Engineer: The target is the HalOD1 output domain-containing protein from Halegenticoccus soli, possibly just one domain of it: MNSHTQSGIHLEYDTTTDTYQTFFDPADNISLSSLVVLATAEVIGADLQTVCQIPLAGFITSEALNALFATPPTDNDTAAHVTFQYLSCEVMIQGDGHIIITPPVKSN

The starting design is an 89-residue minibinder: SNNRDLLLELLGVTEEEFKEFFRIYIKRLQKENKIDMSEIAIDRLYNWFMKKLKTEEPLPEEEFIEKYRELLEDVKEIVQEARRRRRSQ

Co-folded model of the target and the binder:
């Protein structure tokens, strides 16, 4: 399993699910939205200078995404989760900090 | 005087009513496959949005309407539909 990227984030490929996974810790110096951008760009091989903000829906922006997970989970349920499309990937963010990126299906 | 009060005035709703209509709006976005959010995530988004509107610098009405055009149009439709349903039983 590849666990290193050129952006320096820890991104792992899960061969069972064909997904890429990383982890967001709210105590880290990187914001959630920045981590999602970096990780997704790495998954598809996009140039970081050409990627744009995460457009969730209308007024719902990267600022909204960061706010949704700003506090550590304090309840015992599966907590907040959000799934959206970004750079043709499906991105799922779970309240415990897991980020799962499913790339588009490609025939090679 | 703040953007939250302007939003509520433009929609003709109380803050309590807007909370319900906001949830319906997000569920509409989910049906369109734009996002999928847990109920906890929707509640957090609502609280963040209302706080943002209350604390951000007030906009002139025309600028506010342009910035939130899609939200205002969609929620107005939801409000009107909900009020018709209550009257028609």
């Amino acid at each position: 399993m590849n666990s290193h990227t050129q952006s320096g984030i820890h991104l792992e490929y899960d061969t069972t699910t064909d997904t890429y996974q990383t982890f967001f810790d709210p105590a880290d110096n990187i914001s959630l939205s920045s981590l999602v951008v970096l990780a997704t760009a790495e998954v598809i091989g996009a140039d970081l200078q050409t990627v744009c903000q995460i457009p969730l829906a209308g007024f719902i922006t990267s600022e909204a995404l960061n706010a949704l997970f700003a506090t550590p989970p304090t309840d015992n349920d599966t907590a907040a989760h959000v799934t959206f499309q970004y750079l043709s990937c499906e991105v799922m963010i779970q309240g415990d900090g897991h980020i799962i990126i499913t790339p588009p299906v490609k025939s090679n | 005087s703040n953007n939250r009060d302007l939003l509520l005035e433009l929609l003709g709703v109380t803050e309590e009513e807007f909370k319900e209509f906001f949830r319906i709006y997000i569920k509409r976005l989910q049906k369109e496959n734009k996002i999928d959010m847990s109920e906890i995530a929707i509640d957090r988004l609502y609280n963040w949005f209302m706080k943002k509107l209350k604390t951000e610098e007030p906009l002139p009405e025309e600028e506010f309407i342009e910035k939130y055009r899609e939200l205002l149009e969609d929620v107005k439709e939801i409000v009107q539909e909900a009020r018709r349903r209550r009257r028609s039983q």

Where do they meet?

Analyst: The site spans the target's L56, A57, F59 and I60 loop residues, helical residues including E63, A64, A67, L68 and F69, and the H81 to Q85 strand. The binder surrounds F59 with hydrophobic side chains and pairs its own loop backbone with that strand. Nothing here has been made or tested; all structures and binding effects are predictions.

Engineer: Binder W48, in helix 3, rests on target E63, A64 and A67, and L71, in helix 4, on F59. Is W48Y+L71F predicted to leave affinity intact?

Analyst: Yes, predicted affinity is intact, and the start remains the running best. Y48 keeps A64 and A67, and F71 keeps F59. Binder K52 loses its salt bridge to E63, which suggests that pairing is dispensable.

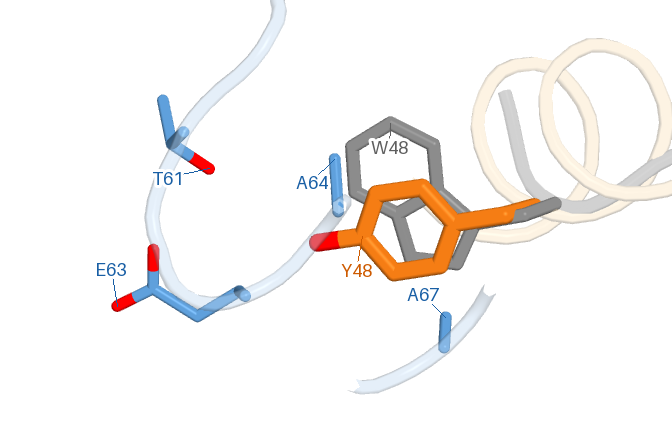
W48Y near target T61, E63, A64 and A67, with the old side chain gray, the new one orange and target residues blue. Each close-up shows one of several predicted models, with close polar atoms joined by dashes; the text counts only contacts that most of the models share.

Engineer: Binder loop residue M37 lies against target V82, and L71 against F59. Is M37Q+L71V a stronger binder in the model?

Analyst: No, it's predicted to be weaker. The binder sits differently: Q37 finds no lasting contact and V71 only grazes target L48. A polar amide and a shorter side chain probably both give up hydrophobic packing, though their shares are unclear.

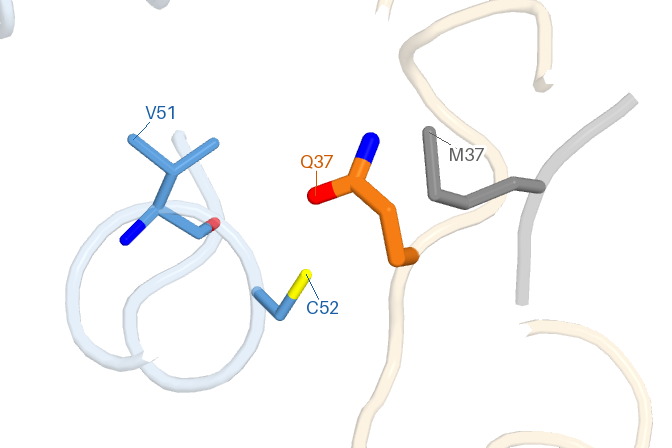
M37Q near target V51 and C52, with the old binder overlaid on the new pose.

Engineer: In binder helix 3, A41 just brushes target L68, A80, H81 and V82, while F49 meets F59. Does A41S+F49Y bring stronger predicted binding than the running best?

Analyst: No, predicted binding weakens sharply, with no reliable placement of the binder. Each edit adds a hydroxyl to largely nonpolar surroundings, and burying one without a partner may be costly.

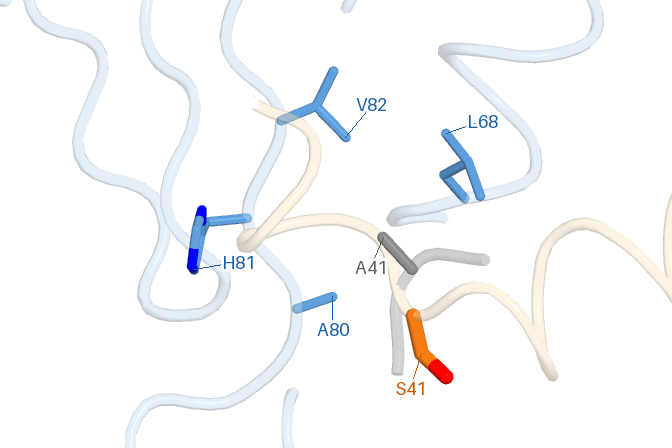
A41S overlaid on the earlier pose, near target L68, A80, H81 and V82.

Engineer: Binder I40, in helix 3, touches target A79 and A80, and W48 covers E63, A64 and A67. What is the net predicted effect of I40F+W48M?

Analyst: A large net loss, and the model cannot settle on a complex. Flexible methionine may cover the target helix less well than a flat ring, or F40 may crowd its neighbors.

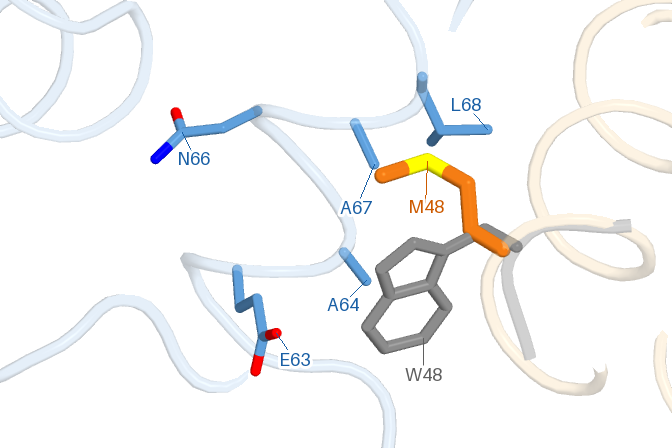
W48M overlaid on the earlier pose, near target E63, A64, N66, A67 and L68.

Engineer: Binder A41 lightly touches the target around L68 and A80, and K52, also in helix 3, pairs with E63. Should A41K+K52E leave affinity intact?

Analyst: No, predicted affinity drops steeply, and no dependable pose emerges. K41 would put a charge among hydrophobic groups, while E52 would face the like-charged E63. Either could be responsible.

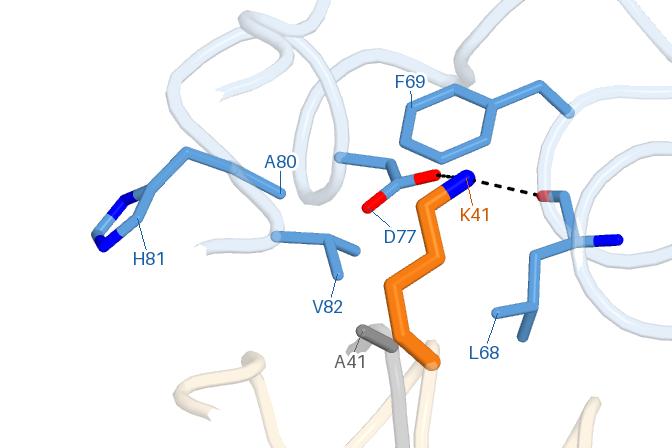
A41K near target L68, F69, D77, A80, H81 and V82.

Engineer: Binder F22, in helix 2, contacts target F59. R44, in helix 3, lies against L68 and hydrogen-bonds to its backbone. Is F22D+R44L expected to be a stronger binder?

Analyst: No, it's predicted to be far weaker, with its position uncertain. Aspartate is a poor neighbor for a phenyl ring, and leucine cannot make arginine's hydrogen bond, so both edits plausibly contribute.

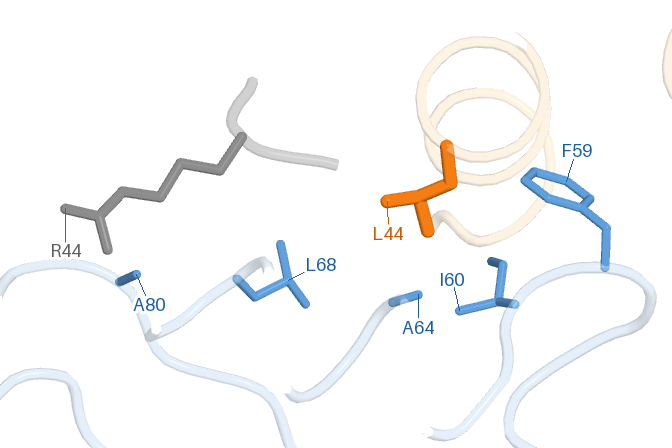
R44L overlaid on the earlier pose, near target F59, I60, A64, L68 and A80.

Engineer: Binder W48 and K52 both contact target E63, with W48 also on A64 and A67. Does W48F+K52M bring stronger computed binding?

Analyst: No, computed binding weakens. F48 keeps those contacts, and binder I26 and L45 gain F59, but M52 has no stable partner. Losing the salt bridge was tolerated earlier, so suspicion falls partly on the smaller, wholly nonpolar ring at 48.

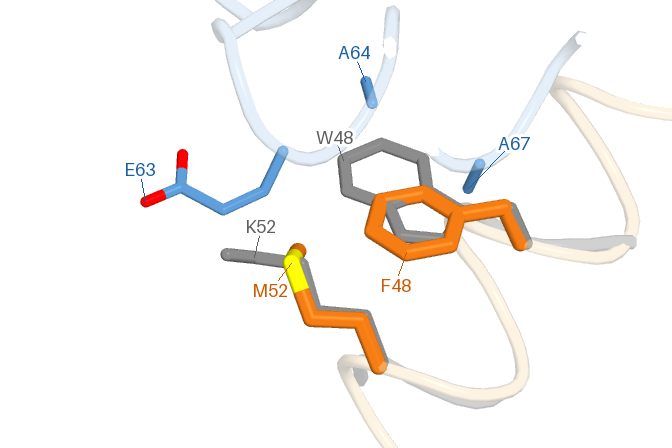
W48F+K52M near target E63, A64 and A67.

Engineer: Binder loop residue I35 rests on target L56, and F49 on F59. What net effect is predicted for I35Y+F49W?

Analyst: Essentially none, so neither edit is kept. Y35 switches to target F84, W49 stays on F59, and binder I26 joins it there. Both positions seem to have room for a larger ring, without an evident benefit.

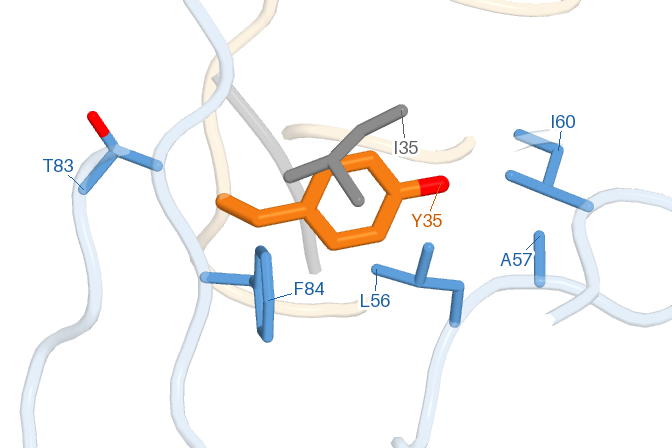
I35Y near target L56, A57, I60, T83 and F84.

Engineer: Binder I40 sits on target A79 and A80, and W48 on E63, A64 and A67. Does I40S+W48Y leave modelled affinity intact?

Analyst: Yes, modelled affinity holds, and the running best is unchanged. S40 still touches A80, Y48 keeps A64 and A67, and binder N33 gains A57. The K52 salt bridge disappears again. Position 40 apparently needs little hydrophobic bulk.

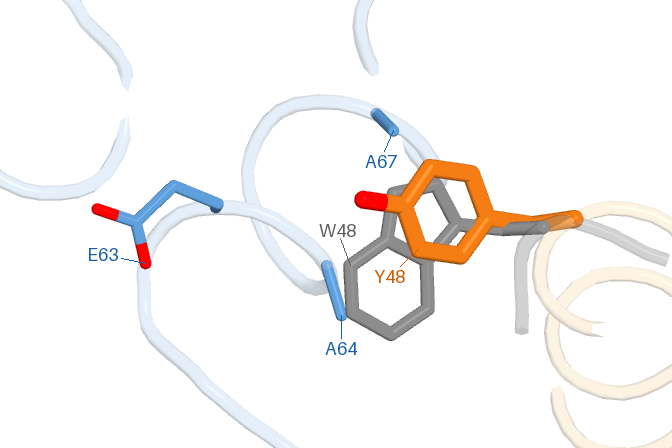
W48Y near target E63, A64 and A67.

Engineer: Binder R44 holds the backbone of target L68, with W48 nearby on A64 and A67. Is R44S+W48Y predicted to be a stronger binder?

Analyst: No, it's far weaker in the prediction and has no trustworthy pose. W48Y has been tolerated twice, which points toward R44S. Serine is probably too short to pack on L68 or reach its backbone.

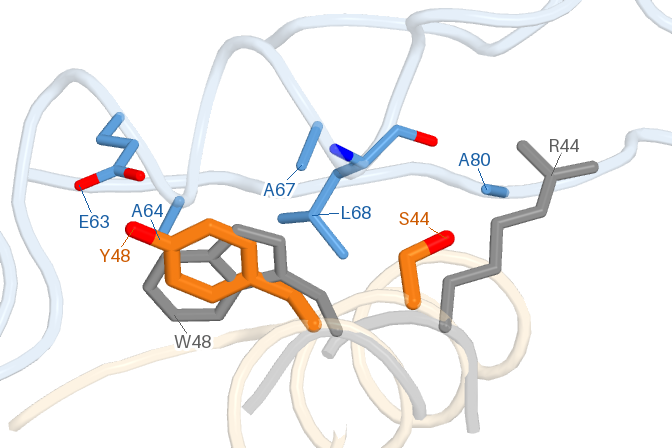
R44S+W48Y overlaid on the earlier pose, near target E63, A64, A67, L68 and A80.

Engineer: Binder loop residue S38 touches target A80 and H81, hydrogen-bonding to the H81 backbone through both main chain and side chain. K52 pairs with E63. Does S38Q+K52Y bring stronger predicted binding?

Analyst: No, predicted binding weakens greatly, and the arrangement is unresolved. Glutamine may be too long to replace serine's close hydrogen bond at the strand edge, although Y52 could also interfere.

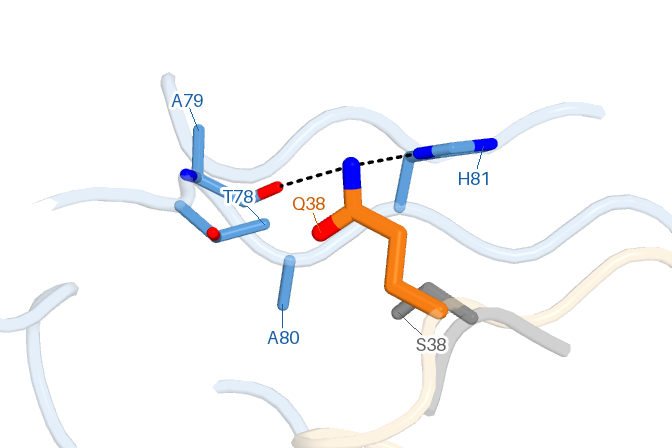
S38Q near target T78, A79, A80 and H81.

Engineer: Binder R44 engages target L68, and F49 engages F59. What is the net computed effect of R44S+F49L?

Analyst: A large net loss, without a convincing complex. Both designs carrying R44S fare this way, which strengthens the case for arginine's reach and leaves the effect of F49L open.

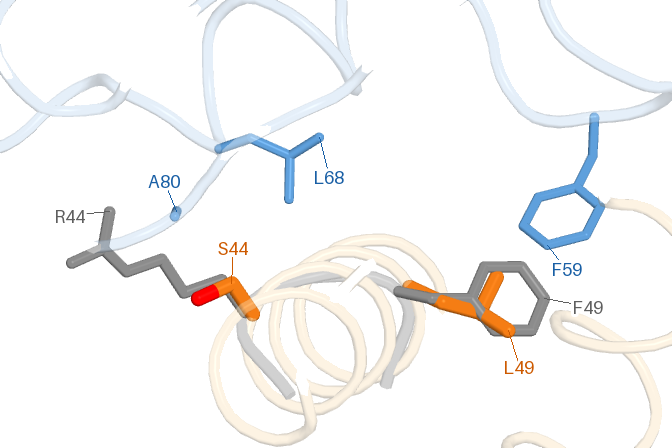
R44S+F49L overlaid on the earlier pose, near target F59, L68 and A80.

Engineer: Binder L29, in helix 2, contacts target A57, and R44 bonds to the L68 backbone. Is L29F+R44L expected to leave affinity intact?

Analyst: No, expected affinity drops. F29 spreads over A57, G58 and I60, but L44 only skims L68 and A80, and binder Y68 leaves F59. The added ring contacts apparently cannot make up for what is lost, including arginine's hydrogen bond.

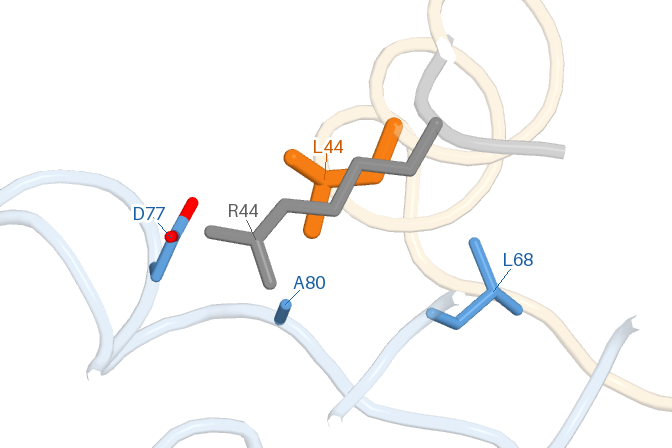
R44L near target L68, D77 and A80.

Engineer: Binder I40 meets target A79 and A80, and W48 meets E63, A64 and A67. Is I40S+W48F a stronger binder in the model?

Analyst: No, it's modelled as weaker. Yet F48 keeps those contacts, S40 touches A80 and hydrogen-bonds to D77, and binder N33 and L45 gain A57 and F59, respectively. The contacts don't explain the loss. I40S+W48Y differs only by a hydroxyl, so tyrosine appears to suit 48 better than phenylalanine.

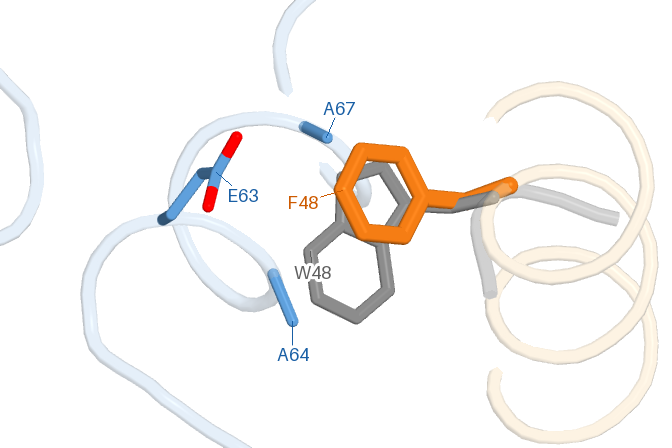
W48F near target E63, A64 and A67.

Engineer: Binder I35 lies on target L56, and A41 makes only glancing contact with L68, A80, H81 and V82. Does I35L+A41L bring stronger predicted binding than the running best?

Analyst: Yes, stronger binding is predicted, and this becomes the running best. L35 keeps L56, while L41 packs against F69, A80 and H81. Binder D36 gains a hydrogen bond to H81, and I40 lets go of A79. Leucine plausibly fills a hydrophobic space that alanine left open, though I35L may contribute too.

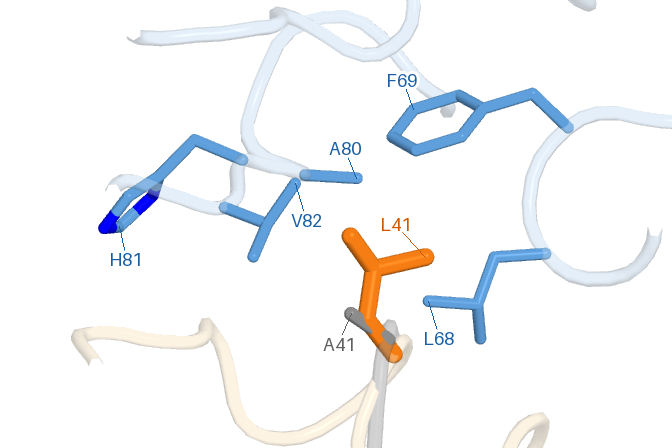
A41L near target L68, F69, A80, H81 and V82.

Engineer: With I35L+A41L in place, binder F22 and F49 both contact target F59. What net effect is predicted for F22M+F49L?

Analyst: No appreciable effect, so neither is carried forward. L49 stays on F59, M22 makes no consistent contact, and binder L29 picks up A57. These positions seem to need no aromatic ring, which further implicates R44S in the R44S+F49L result.

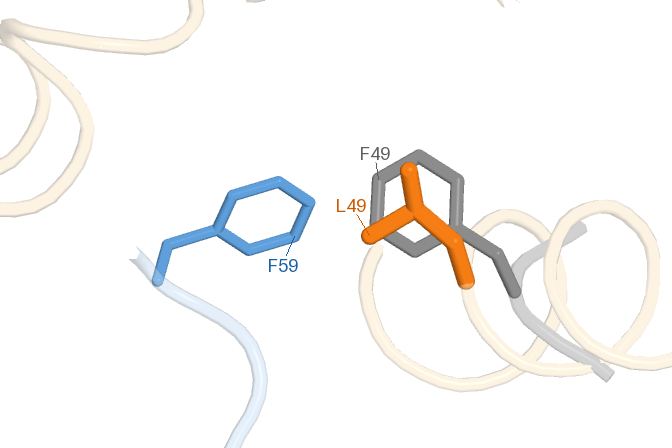
F49L near target F59.

Engineer: In the running best, binder L35 touches target L56, and R44 both bonds to the L68 backbone and forms a salt bridge with D77. Does L35V+R44T leave computed affinity intact?

Analyst: No, computed affinity falls a long way, and the binder has no secure placement. Threonine is probably too short for either of arginine's partners, consistent with the other replacements at 44. Valine may also loosen the loop's packing.

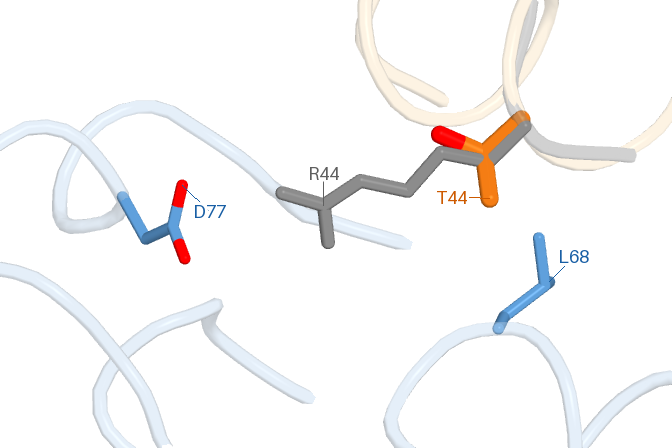
R44T overlaid on the earlier pose, near target L68 and D77.

Engineer: In binder helix 2, F22 rests on target F59, while Q30 has no regular target contact. Is F22M+Q30M predicted to be a stronger binder?

Analyst: Yes, it's predicted to be stronger and becomes the running best. M22 contacts F59, as binder I26 and L29 now do, and L29 also gains A57. Binder Y68 loses F59, and S38 loses its packing on H81. M30 stays off the target. Helix 2 may settle better around F59, but F22M brought no gain alongside F49L, so neither edit earns sole credit.

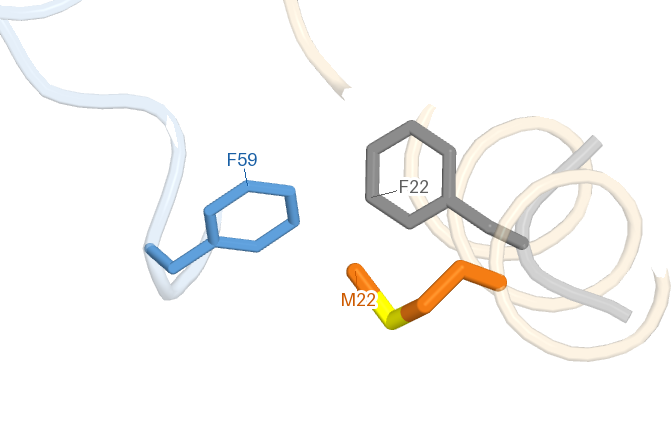
F22M near target F59.

Engineer: Which design is best overall?

Analyst: The one carrying F22M+Q30M+I35L+A41L, which has a confidently modelled interface and far better predicted binding than the start: SNNRDLLLELLGVTEEEFKEFMRIYIKRLMKENKLDMSEILIDRLYNWFMKKLKTEEPLPEEEFIEKYRELLEDVKEIVQEARRRRRSQ

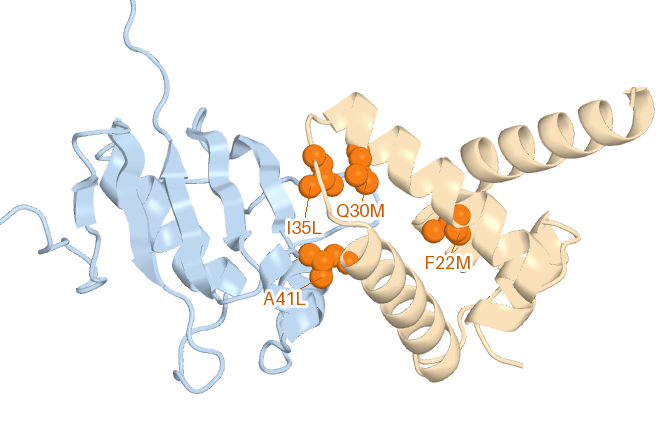
The whole final complex, with the target pale blue, the binder pale orange and side chains that differ from the start as orange spheres.

Engineer: What does this target want from a binder?

Analyst: The predictions favor a hydrophobic enclosure for target F59, supplied by binder M22, Y25, I26, L29, L45, F49 and L71, with some freedom in side-chain shape. Binder residues 36 to 38 pair with the target strand at H81 and T83, with methionine at 37 packing on V82 and a small serine at 38. Beside them, the favored combination is leucine at 35 and at 41, the latter reaching target F69.

They also favor arginine at binder 44, spanning the target's L68 backbone and D77, and tryptophan or tyrosine at 48 over A64 and A67. Position 40 accepts serine, and the K52 salt bridge looks optional.

Because the edits come in pairs, the cautions are inferences: avoid replacing R44, lengthening S38, putting phenylalanine or methionine at 48, or introducing polar or charged groups at 22, 37 and 41.